# Designing a minibinder for transmembrane protein 98

This site on transmembrane protein 98 asks a binder to handle two kinds of chemistry at once. One stretch of helix presents aliphatic and aromatic side chains, while the adjoining surface is rich in arginine and lysine. A partner has to cover the greasy part and accommodate the positive charge beside it.

The target sequence, which may be one domain of the protein, is: MVLIALAITSGLYGWIGARAARSLRSVADELCSVRPHIESVANAELPRRAVDVDRAISNMAPALRVLLPVLSRSEKHLSTRGLSHTALYSHVSQILKDIMDFNRKRKLRDADWALGHLKTIRDDASALESICRSL

The starting design, a 72-residue minibinder, is: DKEAEIRRLQEQLQLLINLLRILEEVYREDREAAAEGDEEAEEDVEEGEEFMAMVIEAQRQIIRQIIEVLNQ

Predicted complex (target, then binder):
């Protein structure tokens, strides 16, 4: 009787945890399936001078175009499953936000801002790539 | 002692009430994900329905036991 209620409670909290783990693994697997693009951004050579930033944007753009829809789906998936408090969500959300901010604000900002923001996106990509390594 | 047993049953009932609230929230999340086409969420919706029914039945059994103790 006491054991039945405790067993039910323990088992169902376990099911809730397993549900969360499946969603986290599924998102991580999708992100890691585009790992070459993550690495391309993480290892991007950025110019010393901001005047050369347009070449850097052009070099990073193909990888960012592949990553953006994947990151958007991942952020939505984790949010819908109630997982916005997780470290994975924080990494996905951070890089997605920085890419979208760059795309939205680039025409309104100078080249120094653009170069600095590309450095931020590169750092975000490095953090995200390390998730694939730690699986 | 009758009062001690009722207290223990009420504590078990409270655990199951708390669990049901969590399962209902998980259920709402899973239904939203399933509506967006997530096949794993569709399975989680069906499992969640079974688990909520199990918890509700367990709550009813505890309530019946409380009533039975009170009738002693």

The binder lays two helices, joined by a loop, against the site. Each candidate mutates the working design, meaning the best one so far, and is compared with it. Every structure here is computed rather than measured, as is every gain, loss or tie.

## The arginine cluster and the target's N-terminus

E29->Q ranks better and becomes the working design. In binder helix 1, the glutamate forms a salt bridge with target R19, and the glutamine replaces this with a hydrogen bond to the same residue. Binder D30 also pairs with that arginine, so a neutral amide may keep a useful polar contact while easing the crowding of negative charge.

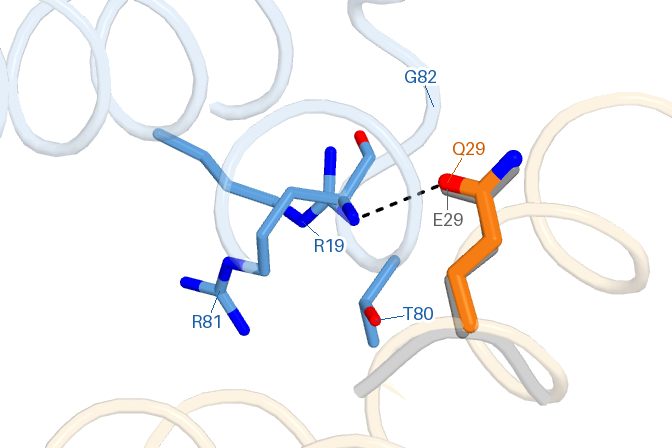
E29->Q beside target R19, T80, R81 and G82, with the old side chain in gray, the new one in orange and target residues in blue. Here and below, any dashes link polar atoms that lie close in one sampled model; the description keeps to bonds found in a majority of the models.

Q65->L leaves the ranking about the same and is not kept. Late in helix 2, glutamine and leucine both rest against target M1. That residue lies outside the target's helices at the very start of the chain, and may be too exposed to reward a greasier partner.

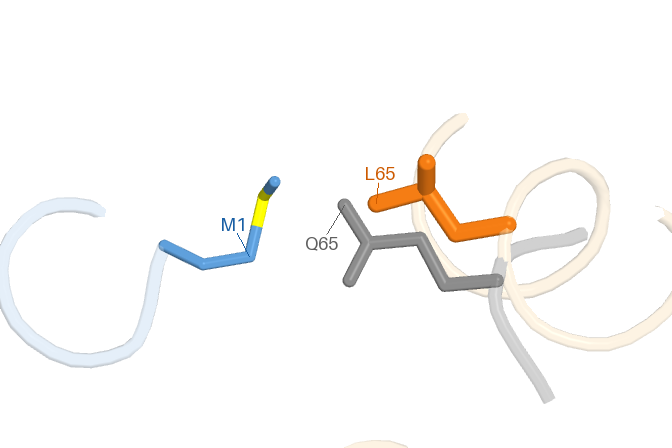
Q65->L next to target M1.

With D44->R, the candidate ranks far worse. The aspartate in helix 2 forms salt bridges with target R22 and R81, whereas the mutant has no reliably predicted placement on the target. The likely cause is that a long, positive side chain removes both pairings and faces like charges.

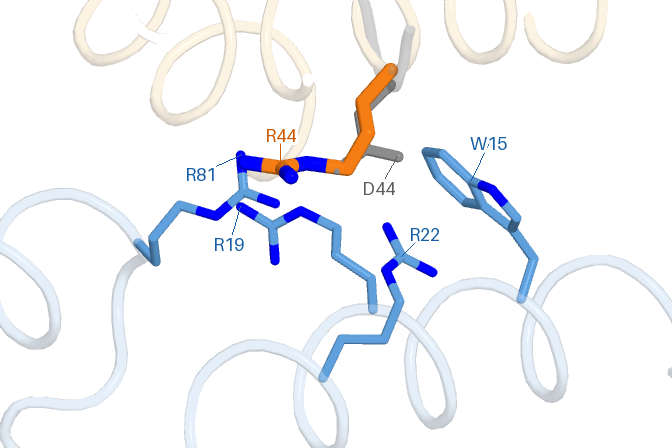
D44->R laid onto the earlier design's pose, with target W15, R19, R22 and R81.

## Helix 2 and the hydrophobic stretch

G48->I ranks worse. The glycine in helix 2 only grazes target W15, and isoleucine makes full contact with the ring. However, binder L23 and V26 lose their own packing against that tryptophan, and binder E32 loses target T80. The new side chain seems to gain its contact at the expense of helix 1.

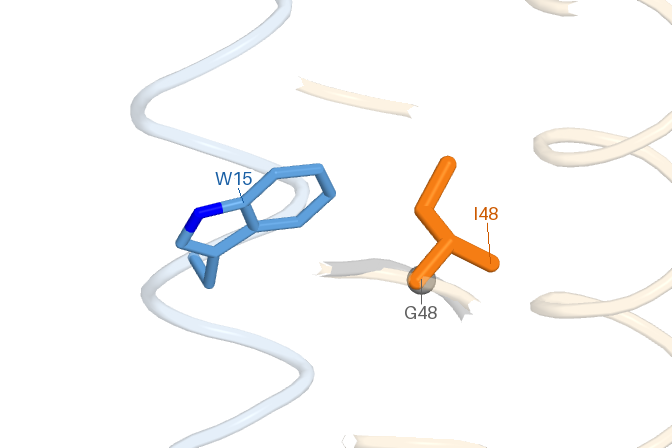
G48->I beside target W15.

F51->Y makes little difference to the ranking, so phenylalanine stays. Either ring in this helix 2 position lies against target L12 and W15. The shared aromatic surface probably does the work, and the added hydroxyl finds no evident partner.

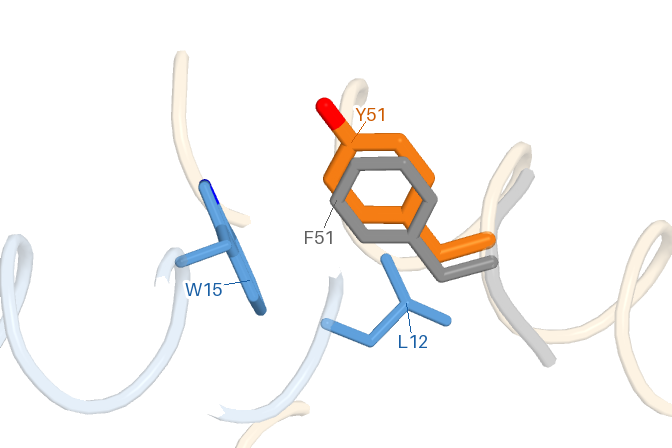
F51->Y with target L12 and W15.

The combination I22->L + D44->G + A58->E ranks far worse, and its position on the target becomes uncertain. Beforehand, binder I22 contacts target Y13, binder D44 bridges target R22 and R81, and binder A58 sits just within reach of target I8. Losing the aspartate is a plausible cause, given the D44->R result. Yet the candidate also puts a charge near a hydrophobic residue and reshapes the Y13 contact, so no single mutation can be blamed.

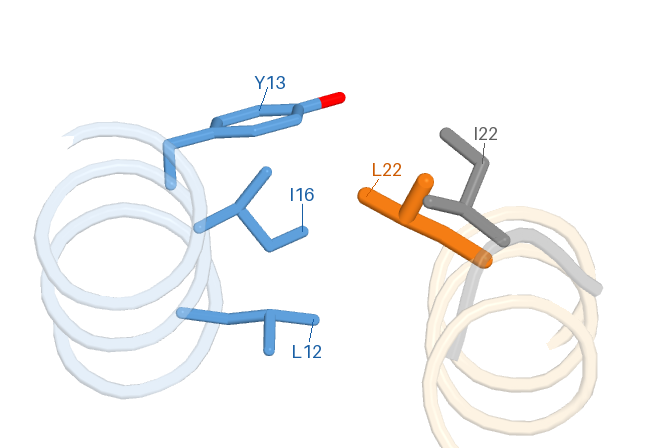
I22->L with target L12, Y13 and I16.

I62->K ranks worse. Isoleucine in helix 2 nestles against target M1, while lysine hardly reaches it. A branched hydrocarbon presumably suits the methionine better than a flexible chain whose charged tip prefers water.

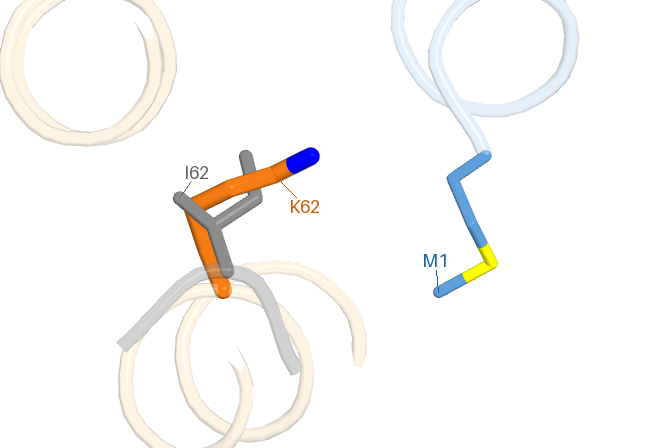
I62->K near target M1.

## Around the binder's loop and along helix 1

The A41->E candidate ranks far worse. Alanine, early in helix 2, has only a marginal contact with target R81. Glutamate lies along that arginine and forms a salt bridge with it, and binder L23 gains target L12. These contacts do not explain the drop, though another acid may crowd a region where binder D30 and D44 already share the arginine.

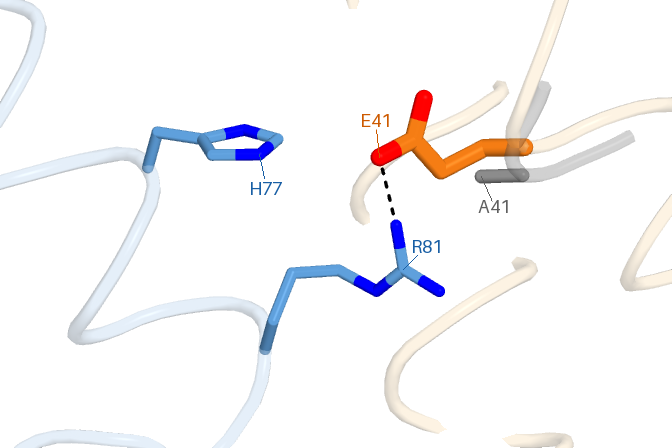
A41->E with target H77 and R81.

I22->R ranks about level with the working design and is not adopted. The helix 1 isoleucine contacts target Y13, and the arginine reaches both Y13 and I16. Binder V26 also gains target I16, while binder M54 loses target I8. Arginine's long hydrocarbon stem can apparently stand in for isoleucine here.

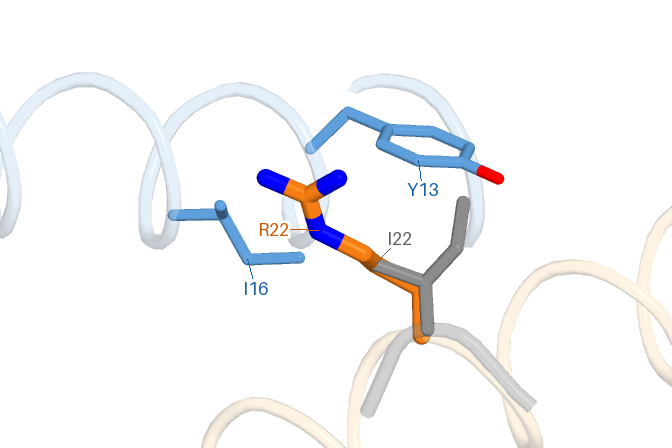
I22->R beside target Y13 and I16.

D38->F ranks better and joins Q29 in the working design. The aspartate in the binder's loop only skims target H77, but phenylalanine spreads across target R73, K76 and H77. Nearby, binder Q29 gains target R81 and binder E36 settles against target K76. Binder E40 trades its salt bridge with target R22 for a hydrogen bond to target S26. Basic side chains offer considerable nonpolar surface, and covering it with a ring may be worth more than a loosely placed negative charge.

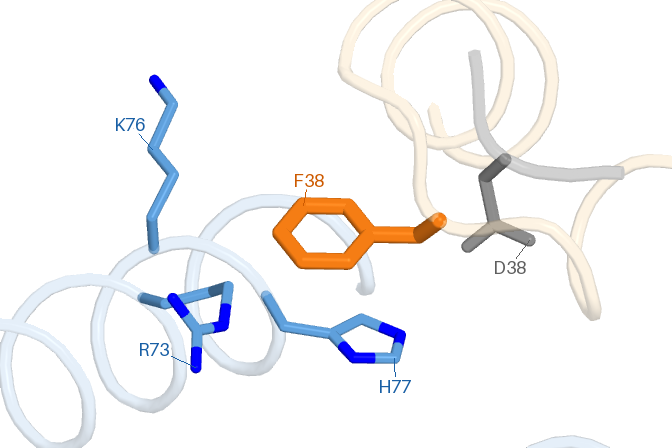
D38->F with target R73, K76 and H77.

L16->R yields a candidate that ranks worse. In helix 1, leucine lightly brushes target A5, I8 and T9, whereas arginine presses against A5. Binder L23 shifts from target W15 to L12 and binder F51 gains target G11, but binder Q12 loses target V2 and binder M54 loses target I8. A long, charged residue may unsettle the fit along this largely nonpolar stretch.

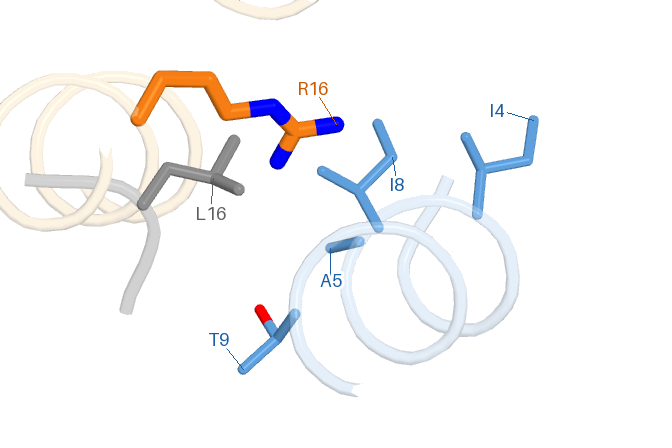
L16->R with target I4, A5, I8 and T9.

D30->W ranks far worse. The helix 1 aspartate lies against target R19 and forms salt bridges with both R19 and R81. With tryptophan, the prediction cannot settle on a bound arrangement. Lost charge pairing and added bulk could both contribute.

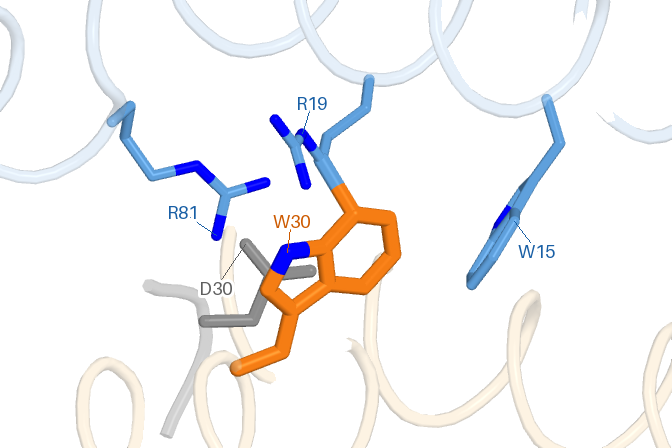
D30->W with target W15, R19 and R81.

Q12->R ranks much the same, so glutamine remains. Near the start of helix 1, glutamine contacts target V2 and A5, and arginine retains only V2. This suggests a peripheral position where the A5 contact counts for little.

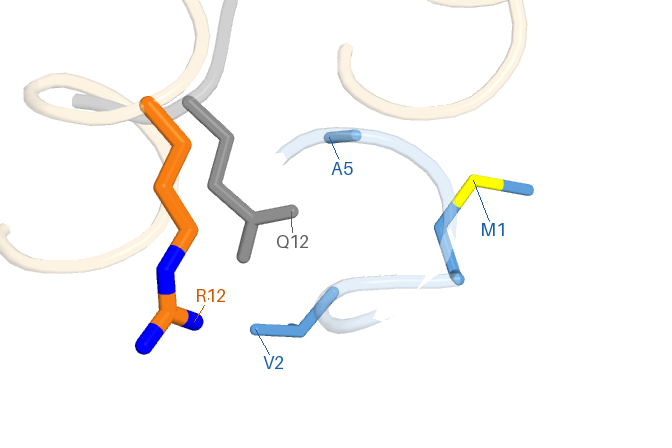
Q12->R near target M1, V2 and A5.

With L23->T, the design ranks worse. Leucine, midway along helix 1, fits against target W15 and I16, while the shorter, more polar threonine makes only a faint contact with target L12. Binder V26, D44 and F51 pick up target I16, W15 and G11 respectively, but binder L19, F38 and M54 lose target Y13, K76 and I8. The rearrangement apparently cannot replace leucine's nonpolar bulk.

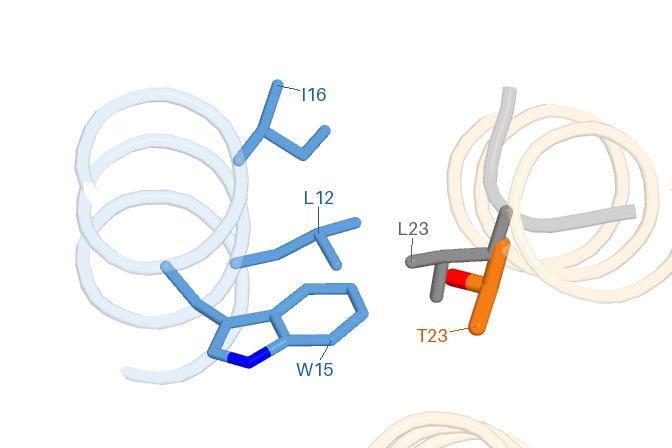
L23->T with target L12, W15 and I16.

## The surface around target H77 and R81

A41->Y ranks far worse. Where the binder's alanine scarcely meets target R81, tyrosine lies against target H77 and R81 and hydrogen-bonds to target S23 and H77. Binder Q29 loses target R81, and binder M54 loses target I8. Both an acid and an aromatic residue have now added contacts here while lowering the ranking, which points to a need for a small side chain.

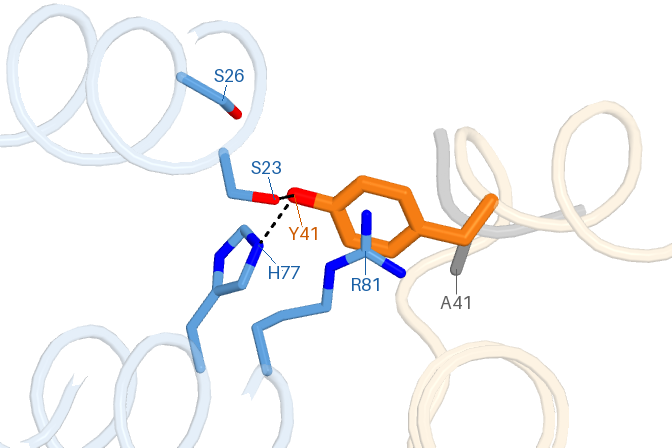
A41->Y among target S23, S26, H77 and R81.

Together, E32->H + A33->F + V55->I rank far worse. In helix 1, binder E32 contacts target T80, but histidine holds no consistent contact. Binder A33 is at the fringe of target T80 and R81, and phenylalanine covers both as well as H77. In helix 2, the change from valine to isoleucine turns slight contacts with target I8 and L12 into a firm one with I8.

Elsewhere, binder L16, L23 and D44 gain target A5, L12 and R19 respectively. Binder I22 loses target Y13, and binder Q29 loses both its hydrogen bond to target R19 and its contact with target R81. The ring may be displacing Q29, but the three effects cannot be separated.

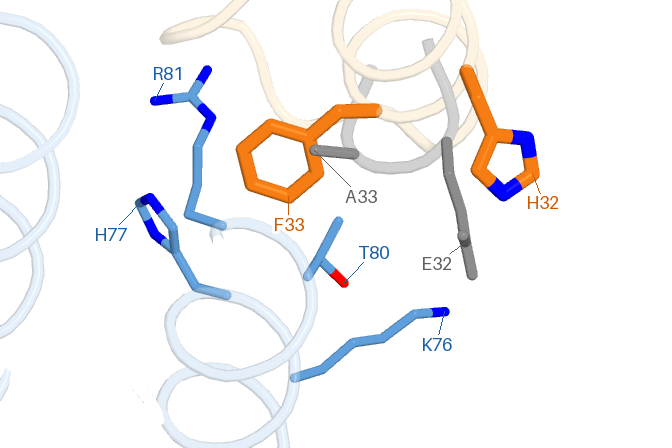
A33->F + E32->H with target K76, H77, T80 and R81.

Q12->A + A33->L + G48->V ranks better, and all three mutations enter the working design. Binder A12 keeps the glutamine's contact with target V2 but gives up A5, which binder L16 now covers. Binder L33 extends well beyond alanine's reach, meeting target K76, H77, T80 and R81. Binder V48 rests against target W15, which glycine only grazed.

Binder E32 also gains target K76 as binder F38 loses it, and binder L23 moves from target W15 to L12. Binder D30 loses its packing against target R19 but keeps the salt bridge. Leucine and valine may fill their spaces with less disruption than the larger phenylalanine and isoleucine tried earlier, although none of the three mutations is tested alone.

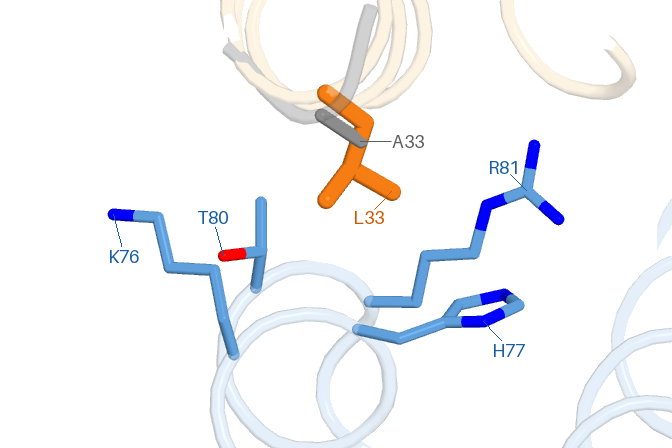
A33->L with target K76, H77, T80 and R81.

## The whole interface

The best design overall carries Q12->A + E29->Q + A33->L + D38->F + G48->V. It ranks far better than the starting design, and its interface is predicted with confidence.

The final sequence is: DKEAEIRRLQEALQLLINLLRILEEVYRQDRELAAEGFEEAEEDVEEVEEFMAMVIEAQRQIIRQIIEVLNQ

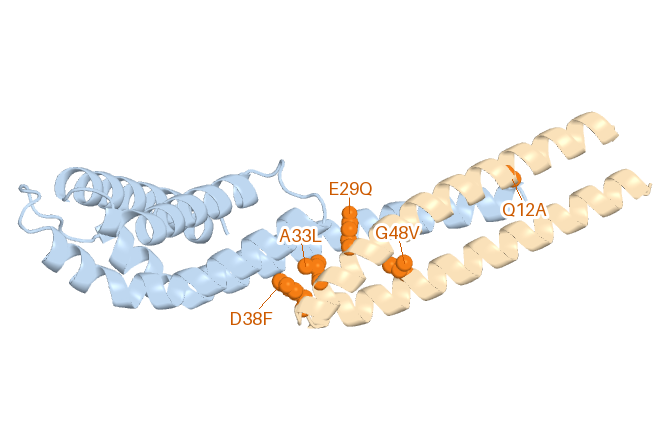
The final complex, with the target in pale blue, the binder in pale orange and the side chains that differ from the start as orange spheres.

The predictions favor a binder that meets target R19, R22 and R81 with precisely placed aspartates at positions 30 and 44, supported by a neutral glutamine at 29. Every candidate that replaces either aspartate ranks far worse. Extra negative charge does not necessarily help, and position 41 is best left small even when a larger residue offers new polar bonds.

Over target R73, K76, H77 and T80, the predictions favor nonpolar cover from a phenylalanine at binder position 38. Leucine at 33 fits the same pattern, though its support comes only from a combination.

Along the hydrophobic stretch from target M1 to I16, the favored binder keeps leucines at 16 and 23, an aromatic ring at 51 and isoleucine at 62, with L19 and V26 contributing further packing. Valine at 48 fits beside target W15 in the final combination, whereas isoleucine alone ranks worse. Binder positions 12, 22 and 65 tolerate the single substitutions tried. The changes to avoid are charges at 16 or 62, a small polar residue at 23, and added bulk that disturbs its neighbours' contacts.